Nanobody replacements against Shufflon protein B

The target is Shufflon protein B from Enterobacteriaceae, possibly a single domain of it: MSLFEMVAGNDACGKYIYSKAYCPTGKLLVSGGYILSKWTGGSGWNSPDLSMPSASENAWQIYTGGGVTGGTCMRSIAWCAKN

The starting nanobody, numbered sequentially rather than by an antibody scheme, is: QVQLVESGGGLVQAGGSLRLSCGASGTIDRIFIMGWYRQASGKQRELVASISASGKTDYADSVKGRFTISRDNAKNTVYLQMNSLKPEDTAVYYCKALVIQSGDSYEYWGQGTQVTVSS

Predicted starting complex, target first:
């Protein structure tokens, strides 16, 4: 039996875009990260410029930076704990 | 709250120069990215230039070599030096900042400043 639920946010494709993974009602954010949901290869930037909790939204948020090339997509990932 | 205030817009002849400034004020833990966007009448807002906290810059192809973005982290201020201006640069210029405050991040926009380049 899992005490945690993993939630994925929207695809953030290209640069200067948020992806936010919201914990559902009744669960609290414990931790977060990101996944690289699409890429075209090469030497482009494959990590977000910002990865942090959003206390006001009970969510994990990431923000793609200027080095993220076209065809690369990232999704925020939140770990949410059952009450 | 955070307020962004642009200044330095105006009317200038083609080939001339302007320097835009954007100051951020309010409750700010840090400013992560600052940038300039523009919107010509009847067109969508487009990126002009951005600068990260570490100083990494990004420019639209149409302004490379003519515009230079810089920032003063101590003053929470970003600048856009616009040289060799063309009538096609006529637009409302908006400042944007991605701000970290109180355990969150937010995008803030300024009210805009008009730049008009006459032939």
């Amino acid at each position: 039996m899992s005490l945690f639920e993993m939630v994925a946010g929207n695809d953030a494709c290209g640069k200067y875009i948020y992806s936010k993974a919201y914990c559902p009602t009744g669960k609290l954010l414990v931790s977060g990260g990101y996944i690289l949901s699409k890429w075209t290869g090469g030497s482009g930037w494959n990590s977000p410029d910002l990865s942090m909790p959003s206390a006001s939204e009970n969510a994990w948020q990431i923000y793609t930076g200027g080095g993220v090339t076209g065809g690369t997509c990232m999704r925020s990932i939140a770990w949410c704990a059952k009450n | 709250q955070v307020q962004l205030v642009e200044s330095g817009g105006g009317l200038v002849q083609a080939g001339g120069s302007l320097r835009l400034s954007c100051g951020a004020s309010g409750t700010i833990d840090r400013i992560f990215i600052m940038g300039w966007y523009r919107q010509a009448s009847g067109k969508q807002r487009e990126l002009v230039a951005s600068i990260s906290a570490s100083g990494k810059t990004d420019y639209a192809d149409s302004v490379k070599g003519r515009f230079t973005i810089s920032r003063d982290n101590a003053k929470n201020t970003v600048y856009l030096q616009m040289n060799s201006l063309k009538p096609e640069d006529t637009a409302v210029y908006y400042c944007k900042a991605l701000v970290i405050q109180s355990g969150d991040s937010y995008e803030y926009w300024g009210q805009g400043t008009q730049v008009t380049v006459s032939s």

All structures and binding effects described here are computed predictions, and none is measured.

The first mutant is S105A in the binder's CDR3, where the serine hydrogen-bonds to target Y18 and Q61 and also binds Y18 through its backbone. It is a poorer predicted binder than the starting design, which remains the incumbent, or best design so far. No reliable pose emerges, but losing the hydroxyl's bonds is a plausible cost in this sequence context.

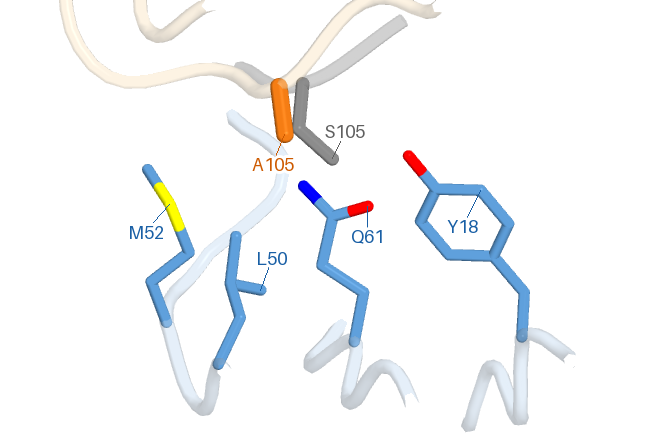
S105A, with the old side chain in gray, the new one in orange and target Y18, L50, M52 and Q61 in blue. Here and below, any dashes link polar atoms that lie close in one sampled model; the text counts only contacts that most of the models share.

F32S+Y106I replaces two aromatic residues: F32 in CDR1 rests against target D49 and L50, and Y106 in CDR3 makes a backbone hydrogen bond to target Y18. The pair comes out behind in the prediction. Its placement on the target is uncertain, and the loss cannot be assigned to either replacement.

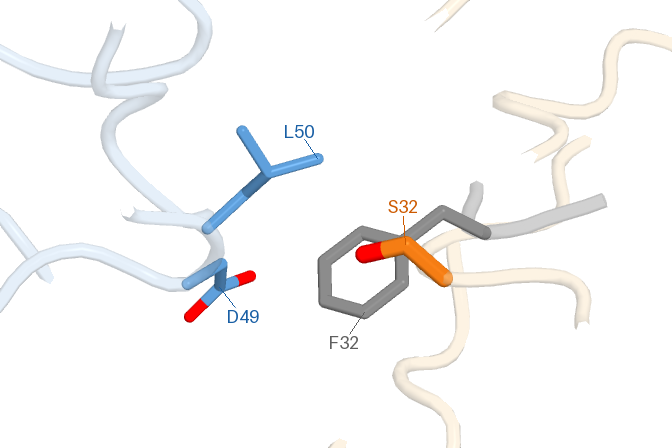
F32S beside target D49 and L50.

S52N+G103D changes a CDR2 serine with no steady target contact and a CDR3 glycine whose backbone hydrogen-bonds to that of target A55. This mutant is a better predicted binder and becomes the incumbent. Binder N52 still has no lasting partner and D103 keeps the same backbone bond, so the contacts explain neither the gain nor which replacement supplies it.

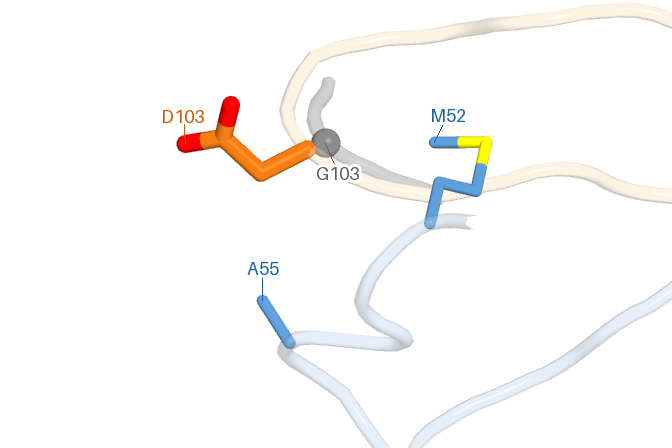
G103D beside target M52 and A55.

D58R reverses a charge in CDR2, where the aspartate forms a salt bridge with target K15 and both hydrogen-bonds to and lies against target Y16. It comes out far behind in the prediction, with no dependable pose. Arginine probably trades attraction to K15 for repulsion, while also needing more room.

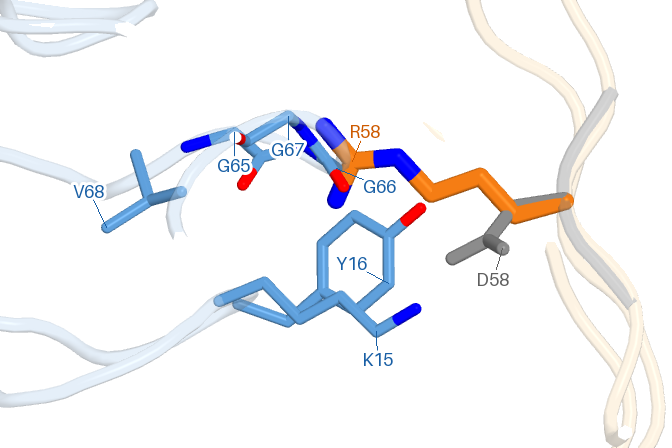
D58R laid onto the earlier design's pose, with target K15, Y16 and G65 to V68.

S105W puts the largest side chain in place of the serine that hydrogen-bonds to target Y18 and Q61. The result is a far poorer predicted binder. The complex is too uncertain to read contacts from, but an indole ring is probably too bulky for this spot against the target's strands.

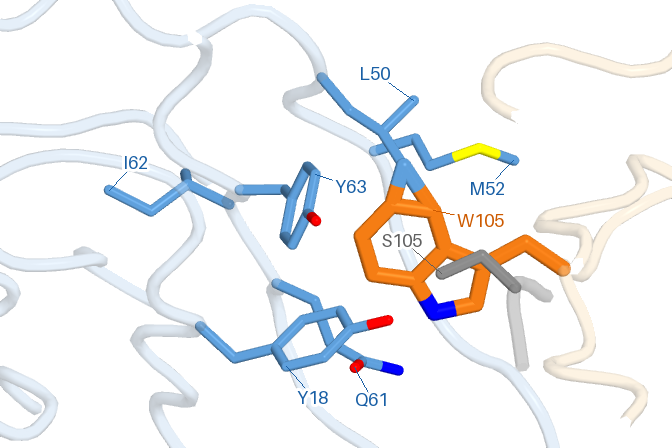
S105W among target Y18, L50, M52, Q61, I62 and Y63.

D58E lengthens the acidic side chain that engages target K15 and Y16 by one methylene. It comes out behind the incumbent in the prediction. The glutamate only grazes target K15, Y16, G66 and G67, although binder E107 gains packing against target Y18. Negative charge alone seems insufficient: the shorter aspartate apparently sets its carboxylate where both the salt bridge and the hydrogen bond can form.

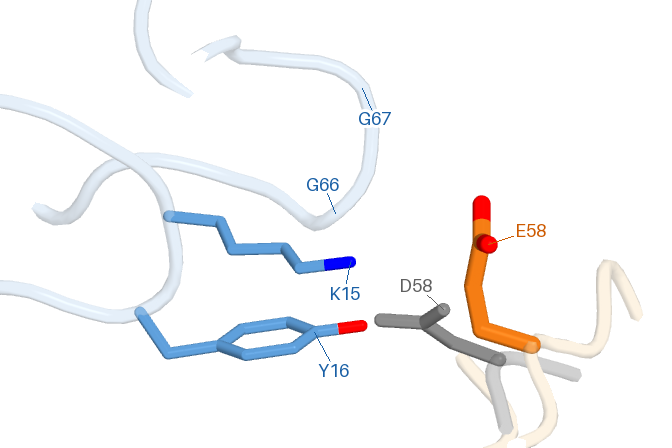
D58E near target K15, Y16, G66 and G67.

D104M replaces a CDR3 aspartate that hydrogen-bonds to target S54, S56 and Q61 and to the backbone of A55 and S56. That aspartate also packs against S54 and sits near the like charge of target E57. The mutant is a much poorer predicted binder and cannot be placed with confidence. Methionine cannot reproduce the carboxylate's hydrogen-bond network, which likely outweighs any relief from repulsion by E57.

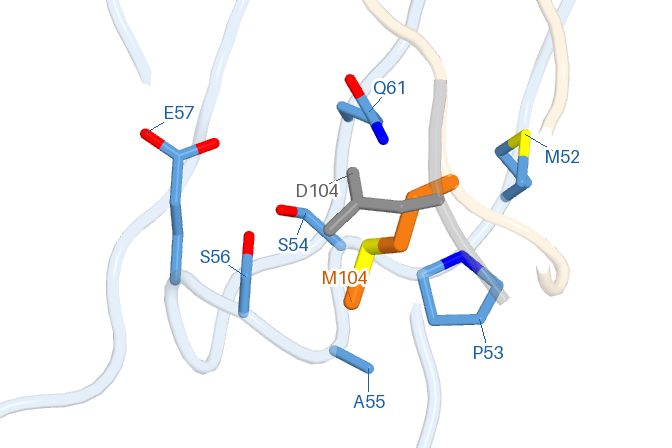
D104M laid onto the earlier design's pose, with target M52 to E57 and Q61.

D103N removes the charge from the binder residue that pairs backbone to backbone with target A55. It comes out about level in the prediction, and the incumbent keeps D103. The backbone bond persists, and binder I100 picks up a contact with target L50. The charge at 103 appears to matter little, as suits a bond made through the main chain.

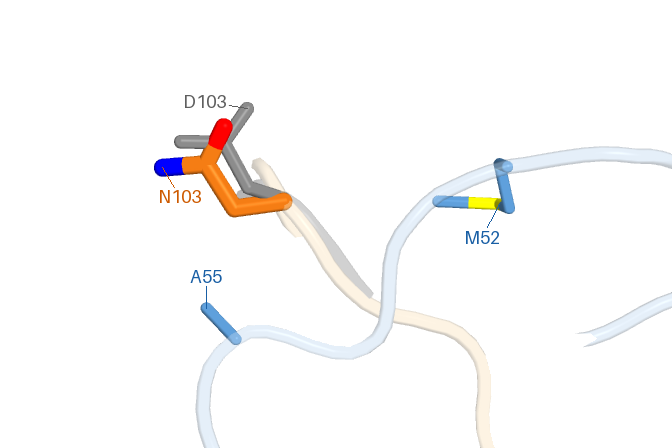
D103N beside target M52 and A55.

I100V trims one carbon from a CDR3 side chain that lies against target M52. It comes out ahead in the prediction and is carried forward. Valine still reaches M52, while binder I33 gains packing with target Y63, binder D103 settles against target A55, and binder Y106 makes a backbone bond to target Y18. Binder F32 loses touch with target L50. The smaller side chain may let the loop seat better without giving up its hydrophobic contact.

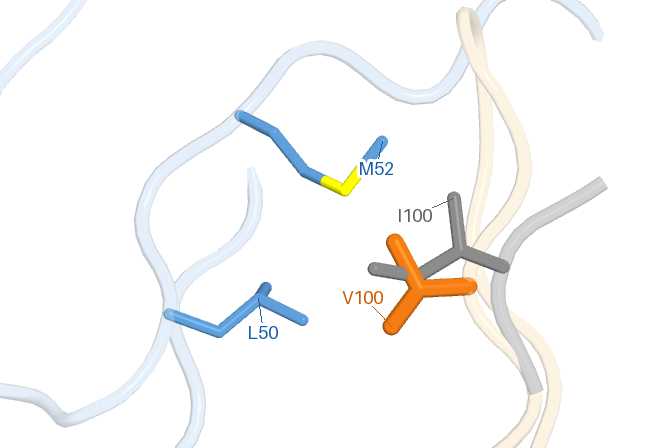
I100V next to target L50 and M52.

F32P puts proline in CDR1, where the phenylalanine now leans only on target D49. The mutant is a better predicted binder and takes over as incumbent. Proline merely brushes target L50, but binder I33, K56 and D58 gain packing with target D49, W45 and K15, respectively, while binder L98 loses its contact with target Y18. The benefit is probably indirect, perhaps from proline restricting the loop to a suitable shape.

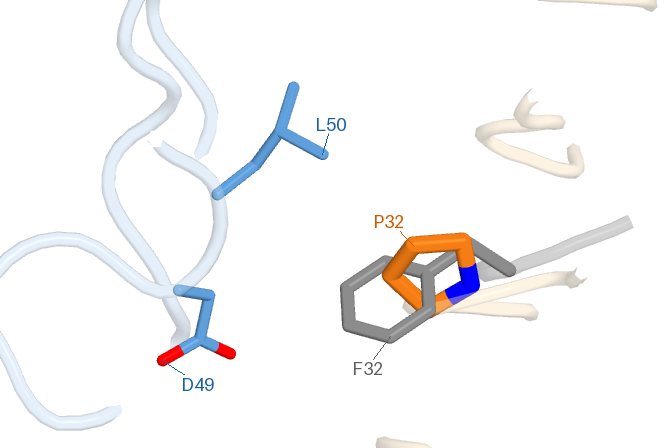
F32P next to target D49 and L50.

S105A+E107G strips two polar groups from CDR3. S105 hydrogen-bonds to target Y18 and Q61, and E107 lies against target Y18 and Y63 while hydrogen-bonding to the latter. The double mutant comes out far behind in the prediction and has no trustworthy pose. Losing contacts to both tyrosines, along with the flexibility that glycine adds, could be responsible, though this mutant alone cannot separate the replacements.

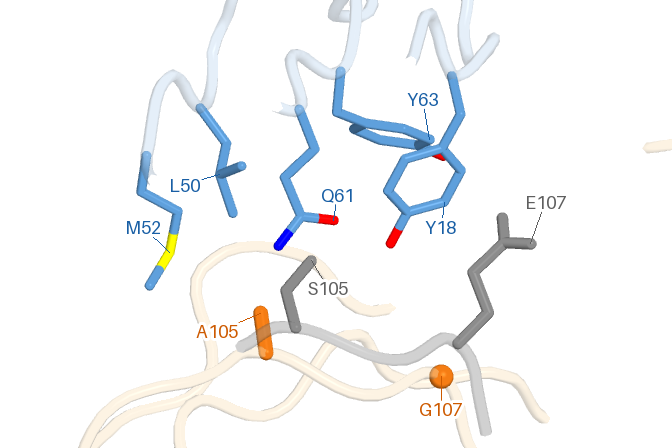
S105A+E107G with target Y18, L50, M52, Q61 and Y63.

D58S puts a small neutral residue in place of the aspartate, which now packs against target K15 and G66, salt-bridges to K15 and hydrogen-bonds to Y16. It is a far poorer predicted binder. No convincing pose is found, but serine cannot pair with the lysine's charge, and that is the likely cost.

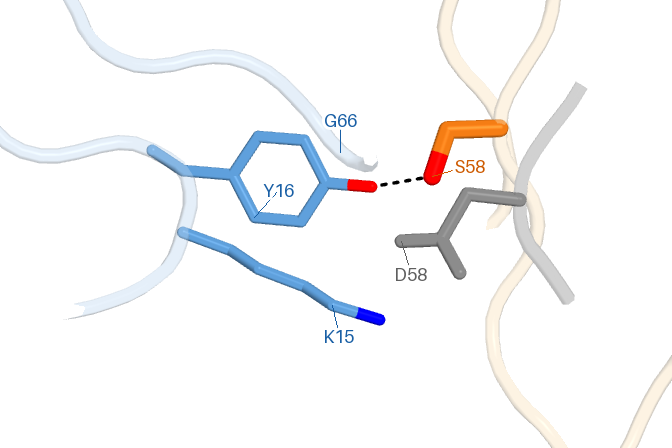
D58S near target K15, Y16 and G66.

S105A is next tried alone on the incumbent carrying F32P+S52N+I100V+G103D, where the serine still bonds to target Y18 and Q61. Here it comes out ahead in the prediction and is kept. Alanine packs against target L50, binder N52 now touches and hydrogen-bonds to target D49, and binder E107 gains a hydrogen bond to target Y18. In exchange, binder I33 loses contact with target Y16 and D49, and binder K96 loses its bond to target Y63.

Since the same replacement sets the starting design back, the intervening changes presumably allow a fit in which a small nonpolar side chain is useful. The result also points to E107G as the damaging part of S105A+E107G, which is built on the same incumbent.

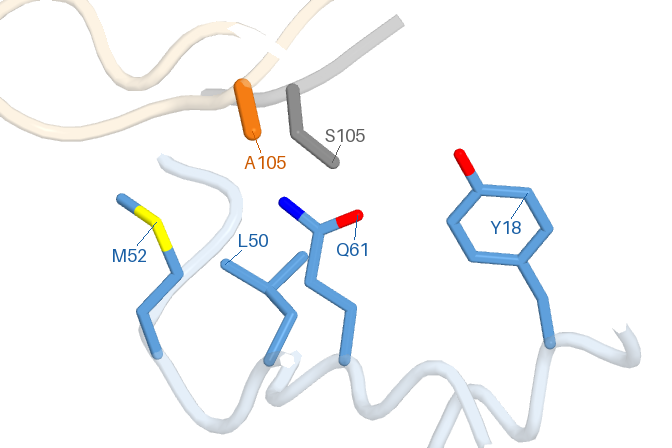
S105A among target Y18, L50, M52 and Q61.

D58K places a positive charge where the aspartate salt-bridges to target K15, hydrogen-bonds to target Y16 and packs against both of them and G66. The mutant comes out far behind in the prediction, and its pose is unresolved. As with arginine, a lost salt bridge and repulsion from K15 are the probable causes.

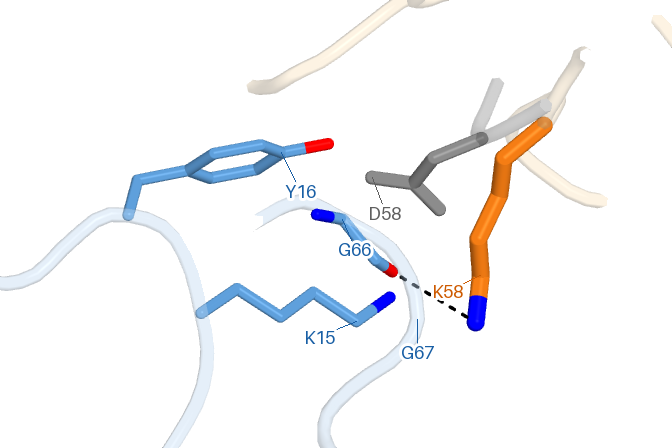
D58K near target K15, Y16, G66 and G67.

S50G removes a CDR2 side chain that both hydrogen-bonds to and rests on target Y16. It is a poorer predicted binder than the incumbent. Glycine hardly reaches Y16, binder N52 loses its packing with target D49, and binder E107 loses its bond to target Y18. Binder I33 regains target Y16 and D49 and binder K96 regains target Y63, but these contacts apparently do not make up for the serine's hold on the tyrosine.

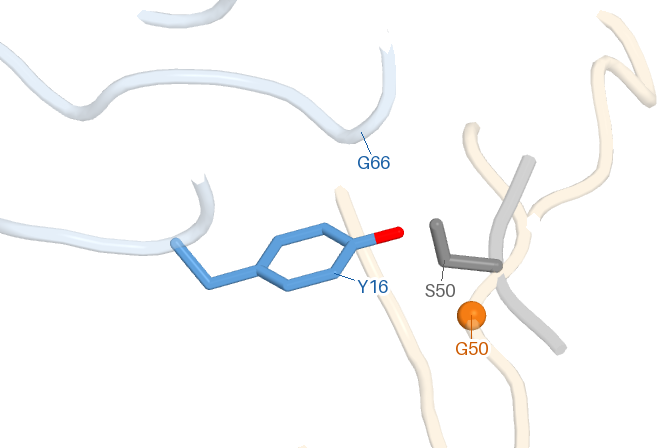
S50G beside target Y16 and G66.

D58S+D103A removes two carboxylates. D58 holds target K15 by a salt bridge and also contacts Y16 and G66, while D103 lies against target A55 and bonds to its backbone. This is a far poorer predicted binder. S58 hydrogen-bonds to Y16 and the G66 backbone and packs against G66, but the salt bridge is gone, and A103 keeps only the backbone bond. Binder D104 loses its bond to target Q61, while binder P32 and I33 gain packing with target L50 and D49, respectively. Given the earlier result for D58S alone, the missing salt bridge is the likeliest cause, though D103A may contribute.

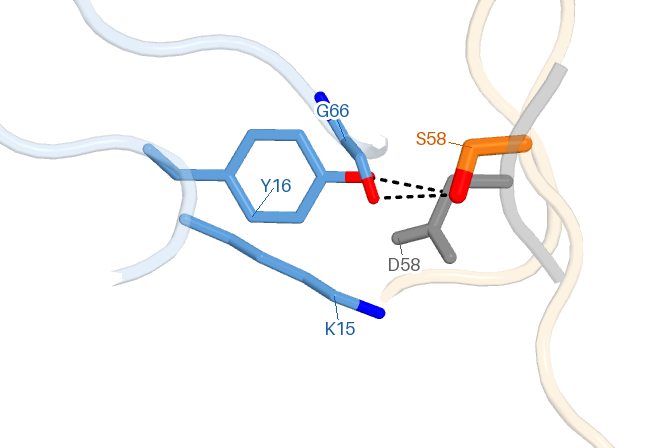
D58S with target K15, Y16 and G66.

The best design overall carries F32P+S52N+I100V+G103D+A105 in place of S105, has a confidently modelled interface and is a far better predicted binder than the start: QVQLVESGGGLVQAGGSLRLSCGASGTIDRIPIMGWYRQASGKQRELVASINASGKTDYADSVKGRFTISRDNAKNTVYLQMNSLKPEDTAVYYCKALVVQSDDAYEYWGQGTQVTVSS

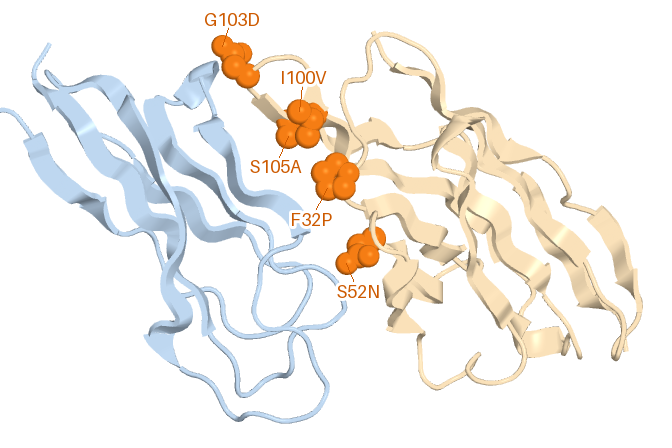
The whole final complex, with the target in pale blue, the binder in pale orange and the side chains that differ from the start as orange spheres.

The predictions favor a binder anchored by two aspartates. D58 pairs with target K15 and hydrogen-bonds to target Y16, a tyrosine also held by binder L47 and S50. D104 bonds to the target's S54 to S56 stretch and to Q61. Between these anchors, binder E107 engages target Y18, binder N52 bonds to target D49, and the aliphatic binder residues I33, L98 and V100 cover target Y63, L50 and M52.

At the binder's adjustable positions, the predictions prefer valine to isoleucine at 100 and proline to phenylalanine at 32, and accept either aspartate or asparagine at 103, where the backbone bonds to target A55. Position 105 should stay small, with alanine favored only in the company of the other retained replacements. The changes to avoid are a positive, neutral or longer side chain at 58, a hydrophobic one such as methionine at 104, bulk at 105, and glycine at 50 or 107.